# Side-chain preferences of a minibinder against a Desulfovibrionaceae carrier domain protein

The target was a carrier domain-containing protein from Desulfovibrionaceae, and the sequence used may represent one domain of it.

Target sequence: MDSLEIMDGVRGIVADIFECDPGTLSAETRLMTDLPCESIDLLEIGARLGQTFRVPVDDEAAFLRSLRYHVSCGGDPEAVIRREYPHLPPERVKALALSLADPDAAPQLCLGDIAAYIRAALPSA

The site was mostly helical, with hydrophobic side chains set among charged and polar ones and a loop along one edge. The binder was a 64-residue helical miniprotein.

Starting binder sequence: SLNFSGLSKDTQEFIPLLVKLYKRLRKQGFTAEEFLKIAKEQYSYDKDAYEFITAYVREEEKFQ

Co-folded model of the target and the binder:
């Protein structure tokens, strides 16, 4: 399954839950700031992702749920993020580390992060 | 039903979310069996929450 197919599946689930046009969603869409996302919505996204892609979804990893906590407790933010979220590409890890240098930064989770988790969880195509 | 007050605070908060999730997925056309499979694969790390939701779903399905 290629990256476009993964993103289409993620967009479809998210658009259905938030009753929006999937064409308005991108890899950069921030779930917690661009959408009215609550804890129950993340649980539903995780359950539907698991069924759609036929992989178990670990909410901690898929949704970066302890990202701020890990960065606040560790030394080098890039190294911490890379260790805790090995599914994320290097450029995304660097961007997260830069954004989280601000202790008041908004939640960073975006649809691209979810797609990266699914890509890593899927068996080789 | 499990003794709710004997559970950790995290588990006590998780159980209502799992009940709500079950109801949402049923409305979306998921079967109880599909939900229980998801719950086993994704939520069984919290053993008490998993036992509760499994029992809840089985009891609820008797009235369907």
């Amino acid at each position: 399954m290629d990256s476009l197919e993964i993103m289409d599946g993620v967009r479809g689930i998210v658009a259905d839950i938030f009753e929006c046009d999937p064409g308005t969603l991108s890899a950069e869409t921030r779930l917690m700031t661009d959408l009215p996302c609550e804890s129950i919505d993340l649980l539903e996204i995780g359950a539907r992702l698991g069924q759609t892609f036929r992989v178990p979804v670990d909410d901690e990893a898929a949704f970066l749920r302890s990202l701020r906590y890990h960065v606040s407790c560790g030394g080098d933010p890039e190294a911490v993020i890379r260790r805790e979220y090995p599914h994320l590409p290097p450029e995304r890890v660097k961007a997260l580390a830069l954004s989280l240098a601000d202790p008041d930064a908004a939640p960073q989770l975006c649809l691209g992060d979810i797609a990266a988790y699914i890509r890593a969880a899927l068996p080789s195509a | 039903s499990l003794n709710f007050s004997g559970l950790s605070k995290d588990t006590q908060e998780f159980i209502p979310l799992l009940v709500k999730l079950y109801k949402r997925l049923r409305k979306q056309g998921f079967t109880a069996e599909e939900f229980l499979k998801i719950a086993k694969e994704q939520y069984s790390y919290d053993k008490d929450a998993y036992e509760f939701i499994t029992a809840y779903v089985r009891e609820e399905e008797k009235f369907q």

All structures and outcomes here were computed rather than measured, so every effect on binding is a prediction.

On the binder's first helix, Phe14, Leu17, Lys20 and Leu21 together covered target Ile40, Leu43, Glu44 and Ala47, while Arg24 paired with target Asp41 and Glu44. Binder Leu25 and the loop residue Phe30 lay against target Arg48. From the second helix, Ile38 met target Ala47, Tyr43 met target Leu43, and Gln42 reached the target loop around Val57. Each variant was compared with its parent sequence, the best design at that point.

## The binder's loop and the target's acidic patch

Following tyrosine in place of Phe30 and aspartate in place of Tyr43, predicted binding was greatly reduced. Phe30 had rested against target Arg48 and Gln51, and Tyr43 against target Leu43, but the variant could not be placed reliably. A carboxylate is a poor partner for leucine, although either mutation could have caused the loss.

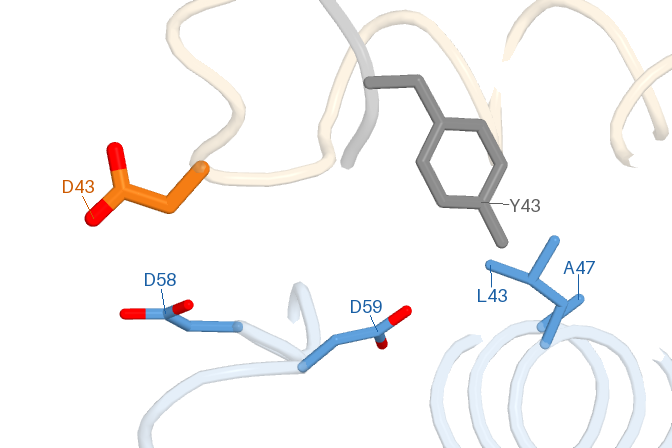
Aspartate (orange, new) in place of Tyr43 (gray, old), overlaid on the parent pose, with target Leu43, Ala47, Asp58 and Asp59 in blue. Throughout, dashed lines are the polar contacts of just the one model drawn; the text goes by what most predictions agree on, which may be fewer bonds.

As far as predicted binding went, leucine in place of Phe30 with aspartate in place of Glu41 was about neutral, and the parent sequence was retained. Leucine lost target Arg48 and only grazed Gln51, while either acid at binder position 41 just brushed target Pro56. An aromatic ring at position 30 therefore seemed dispensable.

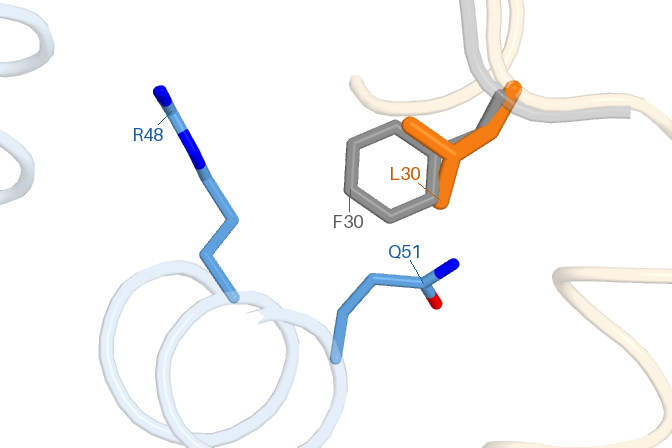
Leucine in place of Phe30, beside target Arg48 and Gln51.

For the variant with histidine in place of Arg24, predicted affinity declined sharply, and no dependable pose emerged. Arginine had lain against target Ile40 and Glu44 and formed salt bridges with Asp41 and Glu44. Histidine, shorter and mostly uncharged, probably could not serve those acids.

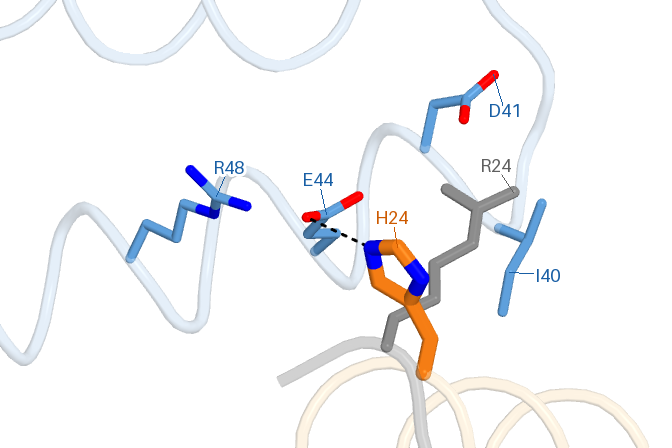
Histidine in place of Arg24, with target Ile40, Asp41, Glu44 and Arg48.

## The hydrophobic patch and its polar borders

With tryptophan in place of Gln42, the design likely ranked far below its parent as a binder, and its placement was uncertain. Glutamine had hydrogen-bonded to the backbone of target Gly46 and Val57 while nestling against Pro56 and Val57. A bulky, rigid indole presumably could not reproduce that fit.

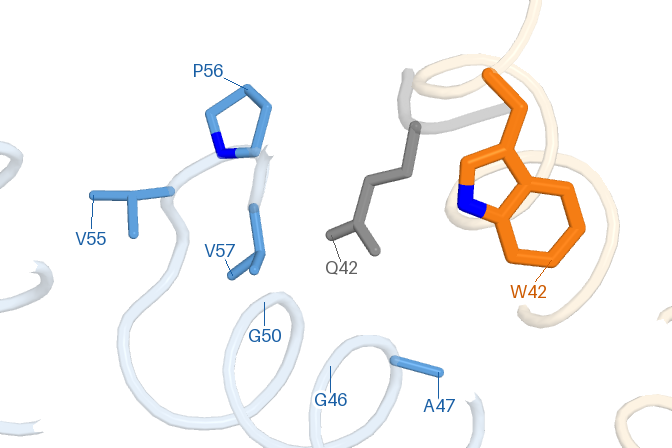
Tryptophan in place of Gln42, overlaid on the parent pose near target Gly46, Pro56 and Val57.

Of the parent sequence and the variant with isoleucine in place of Leu17, the better predicted binder was the parent, by far. Isoleucine kept target Leu43 but lost Ile40, and contact with target Ala47 passed from binder Leu21 to Leu25. Since leucine and isoleucine are isomers, shape or helix preference probably mattered beyond hydrophobicity.

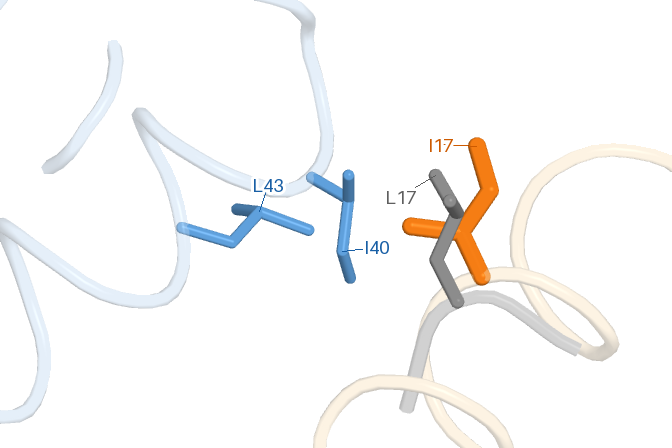
Isoleucine in place of Leu17, with target Ile40 and Leu43.

The variant with asparagine in place of Gln42 behaved as a compromised binder in the prediction. Its amide, one carbon shorter and apparently unable to reach the target backbone, settled against target Leu43. The pose shifted, separating binder Phe14 from target Leu43 and bringing binder Arg24 near the like charge of target Arg48.

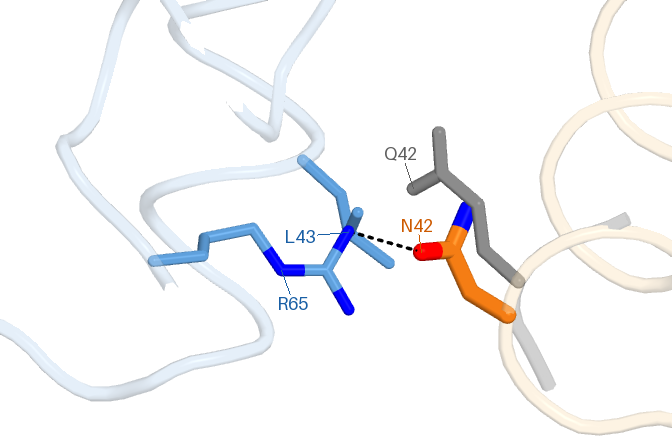
Asparagine in place of Gln42, with target Leu43 and Arg65 and the parent overlaid on the new pose.

Following histidine in place of Phe30, computed binding was greatly reduced. Phenylalanine had leaned on target Arg48 and Gln51, whereas the variant gave no trustworthy complex from which to explain the loss.

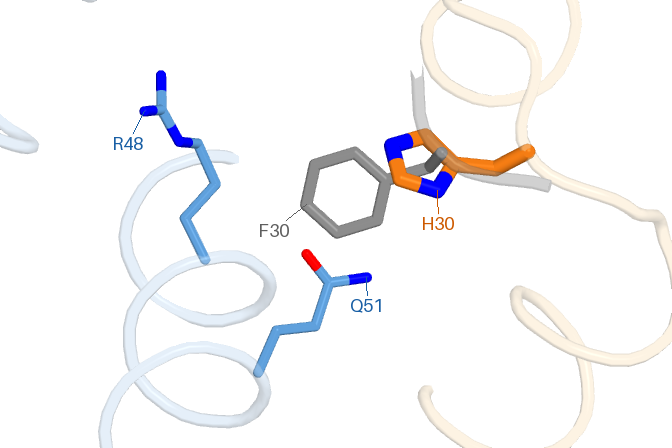
Histidine in place of Phe30, near target Arg48 and Gln51.

For predicted binding, tyrosine in place of Phe14 was detrimental. The ring lost target Leu43 and found no lasting partner, perhaps because a hydroxyl suited that nonpolar surface poorly. The binder shifted, gaining hydrogen bonds from Arg24 to the target Ile17 backbone and from Gln28 to target Arg48, but its Lys20 and Arg24 left target Ile40.

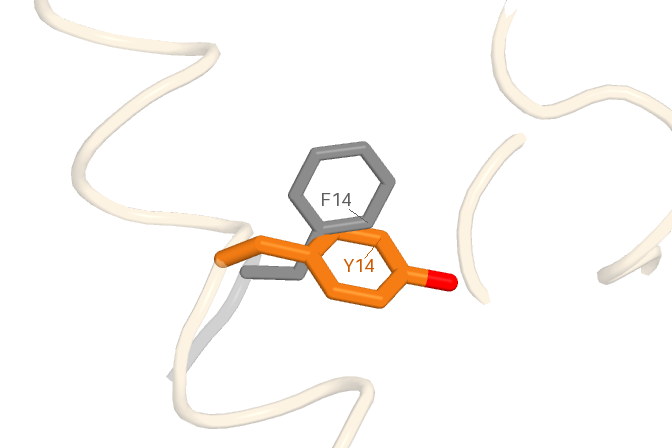
Tyrosine in place of Phe14, with the parent overlaid on the new pose and no target residue close enough to draw.

For the variant with tyrosine in place of Gln42, modelled affinity declined. The ring lay against target Leu43 and Asp59 without glutamine's backbone hydrogen bonds. As the pose moved, binder Phe14, Leu21 and Arg24 lost their packing against target Leu43, Ala47 and Ile40, respectively, which new contacts near the binder's loop apparently did not offset.

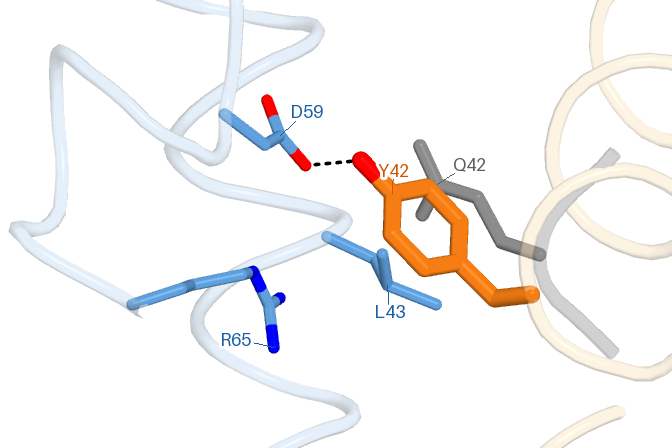
Tyrosine in place of Gln42, with target Leu43, Asp59 and Arg65 and the parent overlaid on the new pose.

With leucine in place of Phe14, the design likely ranked far below its parent as a binder. Contact with target Leu43 disappeared, as did the hydrogen bond from binder Gln42 to target Val57. Taken with the tyrosine result, this suggested that position 14 needed both reach and a nonpolar tip.

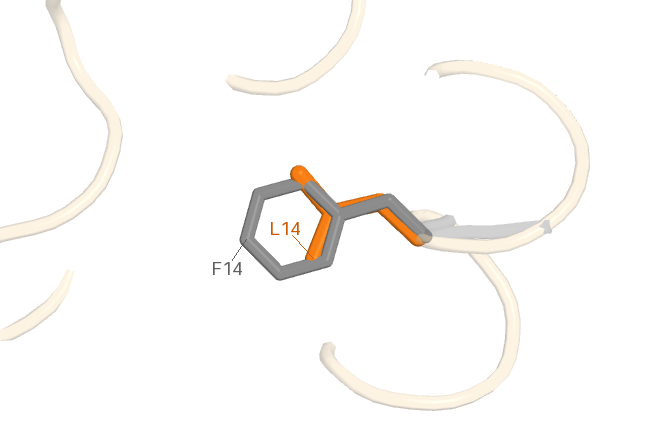
Leucine in place of Phe14, with the parent overlaid on the new pose and no target residue in drawing range.

Between the parent sequence and the variant with lysine in place of Phe30, the parent was much the better predicted binder. Packing against target Arg48 and Gln51 gave way to an unresolved pose. Repulsion from Arg48 may have contributed, though it would not readily explain the similar result with mostly neutral histidine.

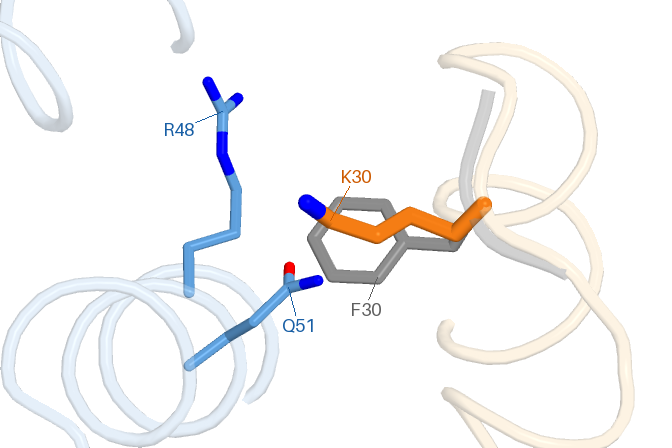
Lysine in place of Phe30, overlaid on the parent pose beside target Arg48 and Gln51.

The variant with methionine in place of Leu17 was modelled as a weaker binder. Methionine held target Ile40 but lost Leu43, the reverse of isoleucine, and the shifted pose also drew binder Phe14 off Leu43. Leucine's advantage seemed to lie in spanning both target side chains.

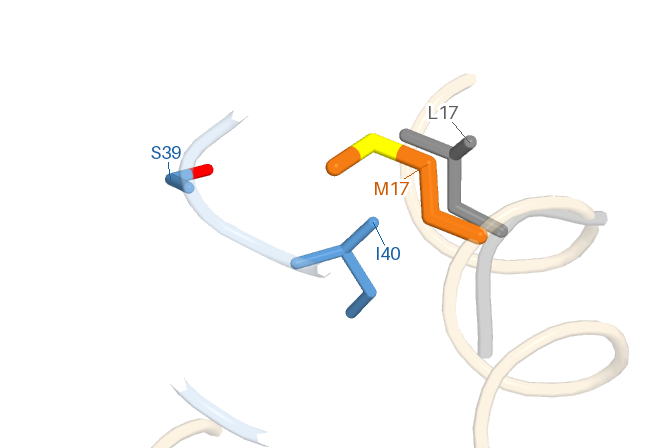
Methionine in place of Leu17, with target Ser39 and Ile40 and the parent overlaid on the new pose.

Following methionine in place of Gln42, predicted binding fell steeply, leaving no credible pose. Methionine has roughly glutamine's length but cannot donate hydrogen bonds to the backbone of target Gly46 or Val57, so reach alone appeared insufficient.

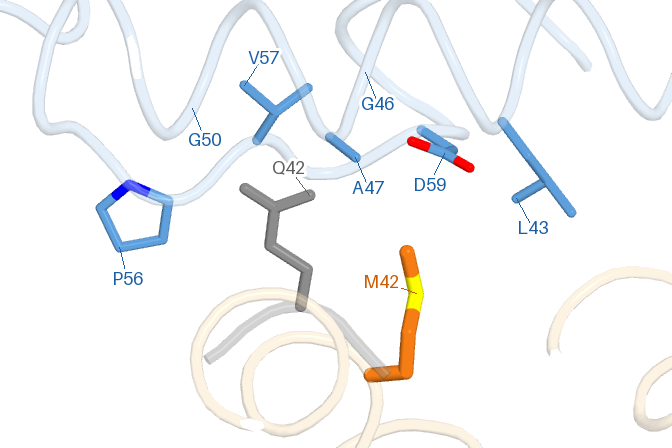
Methionine in place of Gln42, overlaid on the parent pose near target Gly46, Pro56, Val57 and Asp59.

## The third helix and the contact face

As for predicted binding, lysine in place of Phe63 was beneficial, and this variant became the parent sequence. Neither side chain at this third-helix position made sustained contact with the target, so the contacts did not explain the gain.

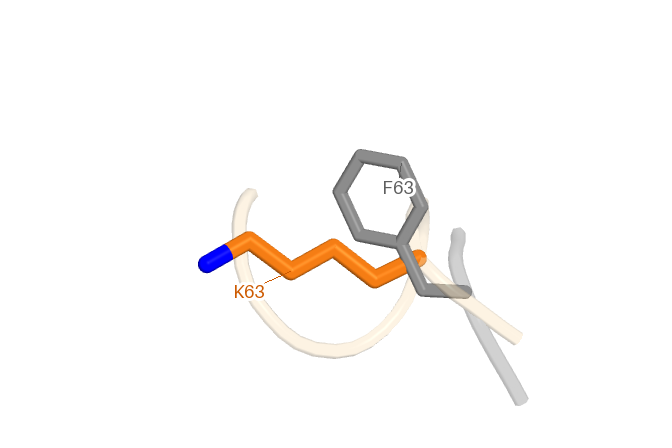
Lysine in place of Phe63, with no target residue near enough to draw.

For the variant with tyrosine in place of Leu17 and glutamate in place of Gln42, computed affinity declined sharply, and the binder had no reliable placement. Tyrosine may have crowded target Ile40 and Leu43, and glutamate lacked glutamine's donor for the target backbone. Their effects could not be separated, and neither was kept.

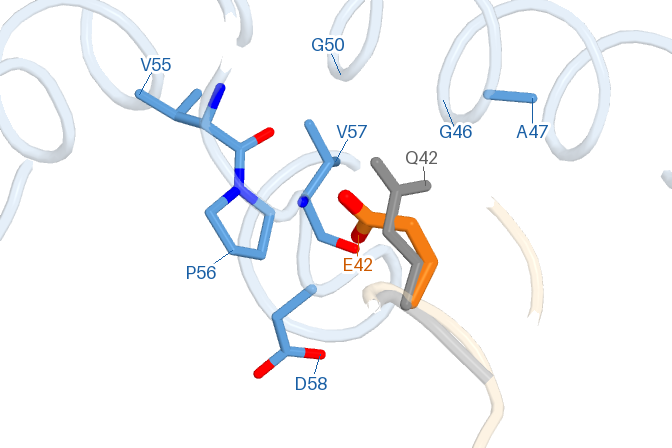
Glutamate in place of Gln42, overlaid on the parent pose near target Gly46, Val57 and Asp58.

## The rim of the interface

With glutamate in place of Lys20, the design likely ranked above its parent as a binder, and the mutation was carried forward alongside Lys63. Both side chains rested against target Ile40, so the contacts left the benefit of this charge reversal unexplained.

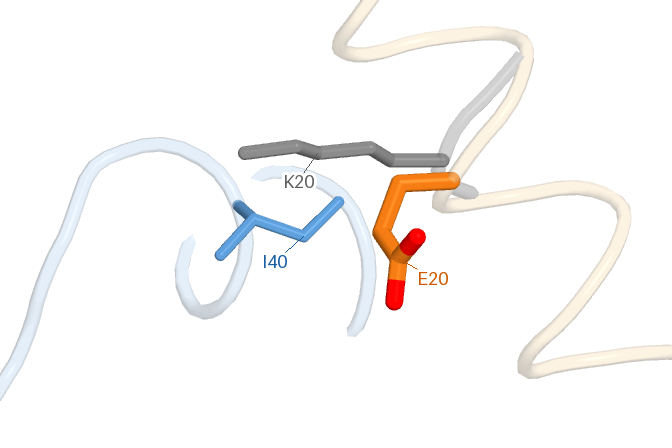
Glutamate in place of Lys20, beside target Ile40.

Of the parent sequence and the variant with serine in place of Phe30 and lysine in place of Gln42, the better predicted binder was the variant, and both mutations were kept. Serine hydrogen-bonded to target Gln51, where phenylalanine had only packed. Lysine gave up target Gly46 and Pro56, but preserved the Val57 backbone bond and added a salt bridge to Asp59. Binder Ile38 gained contact with target Gln51, while binder Tyr43 lost a hydrogen bond to the target Leu43 backbone. Both new side chains found suitable polar partners, but neither could be credited alone.

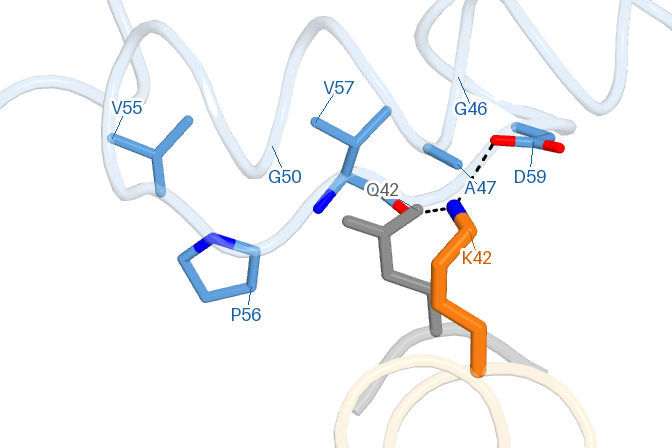
Lysine in place of Gln42, with target Gly46, Pro56, Val57 and Asp59.

## The interface as a whole

The best design of the series carried Glu20, Ser30, Lys42 and Lys63. Its interface was confidently modelled, and its predicted binding ranked far above that of the start.

Final binder sequence: SLNFSGLSKDTQEFIPLLVELYKRLRKQGSTAEEFLKIAKEKYSYDKDAYEFITAYVREEEKKQ

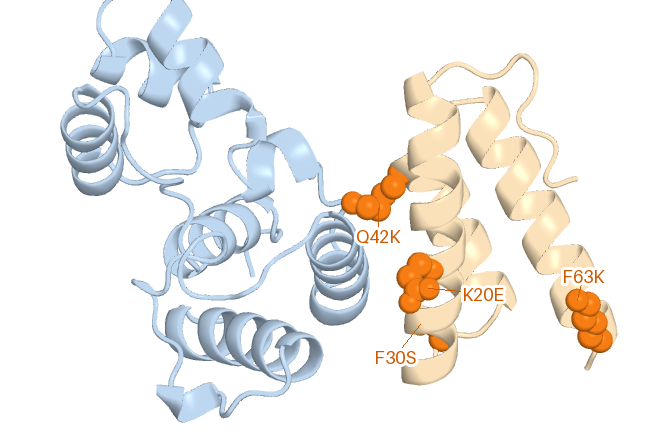
The final complex, with the target pale blue, the binder pale orange and side chains that differ from the start as orange spheres.

The predictions favored closely fitted nonpolar cover for target Ile40 and Leu43. That meant phenylalanine over tyrosine or leucine at binder position 14, and leucine over isoleucine or methionine at 17. Beside them, arginine was strongly preferred to histidine at 24, facing target Asp41 and Glu44. Binder Leu21, Leu25, Gln28, Ile38 and Tyr43 completed the interface but were never varied alone.

At binder position 42, the models favored a long, flexible hydrogen-bond donor that reached the target Val57 backbone: glutamine or, alongside Ser30, lysine, which also engaged target Asp59. Asparagine, methionine, tyrosine and tryptophan were the residues to avoid there. Position 30, facing target Gln51, accepted phenylalanine and, in paired mutations, leucine or serine, whereas histidine and lysine were strongly disfavored. The predictions also favored binder Glu20 and Lys63, for reasons the contacts did not reveal.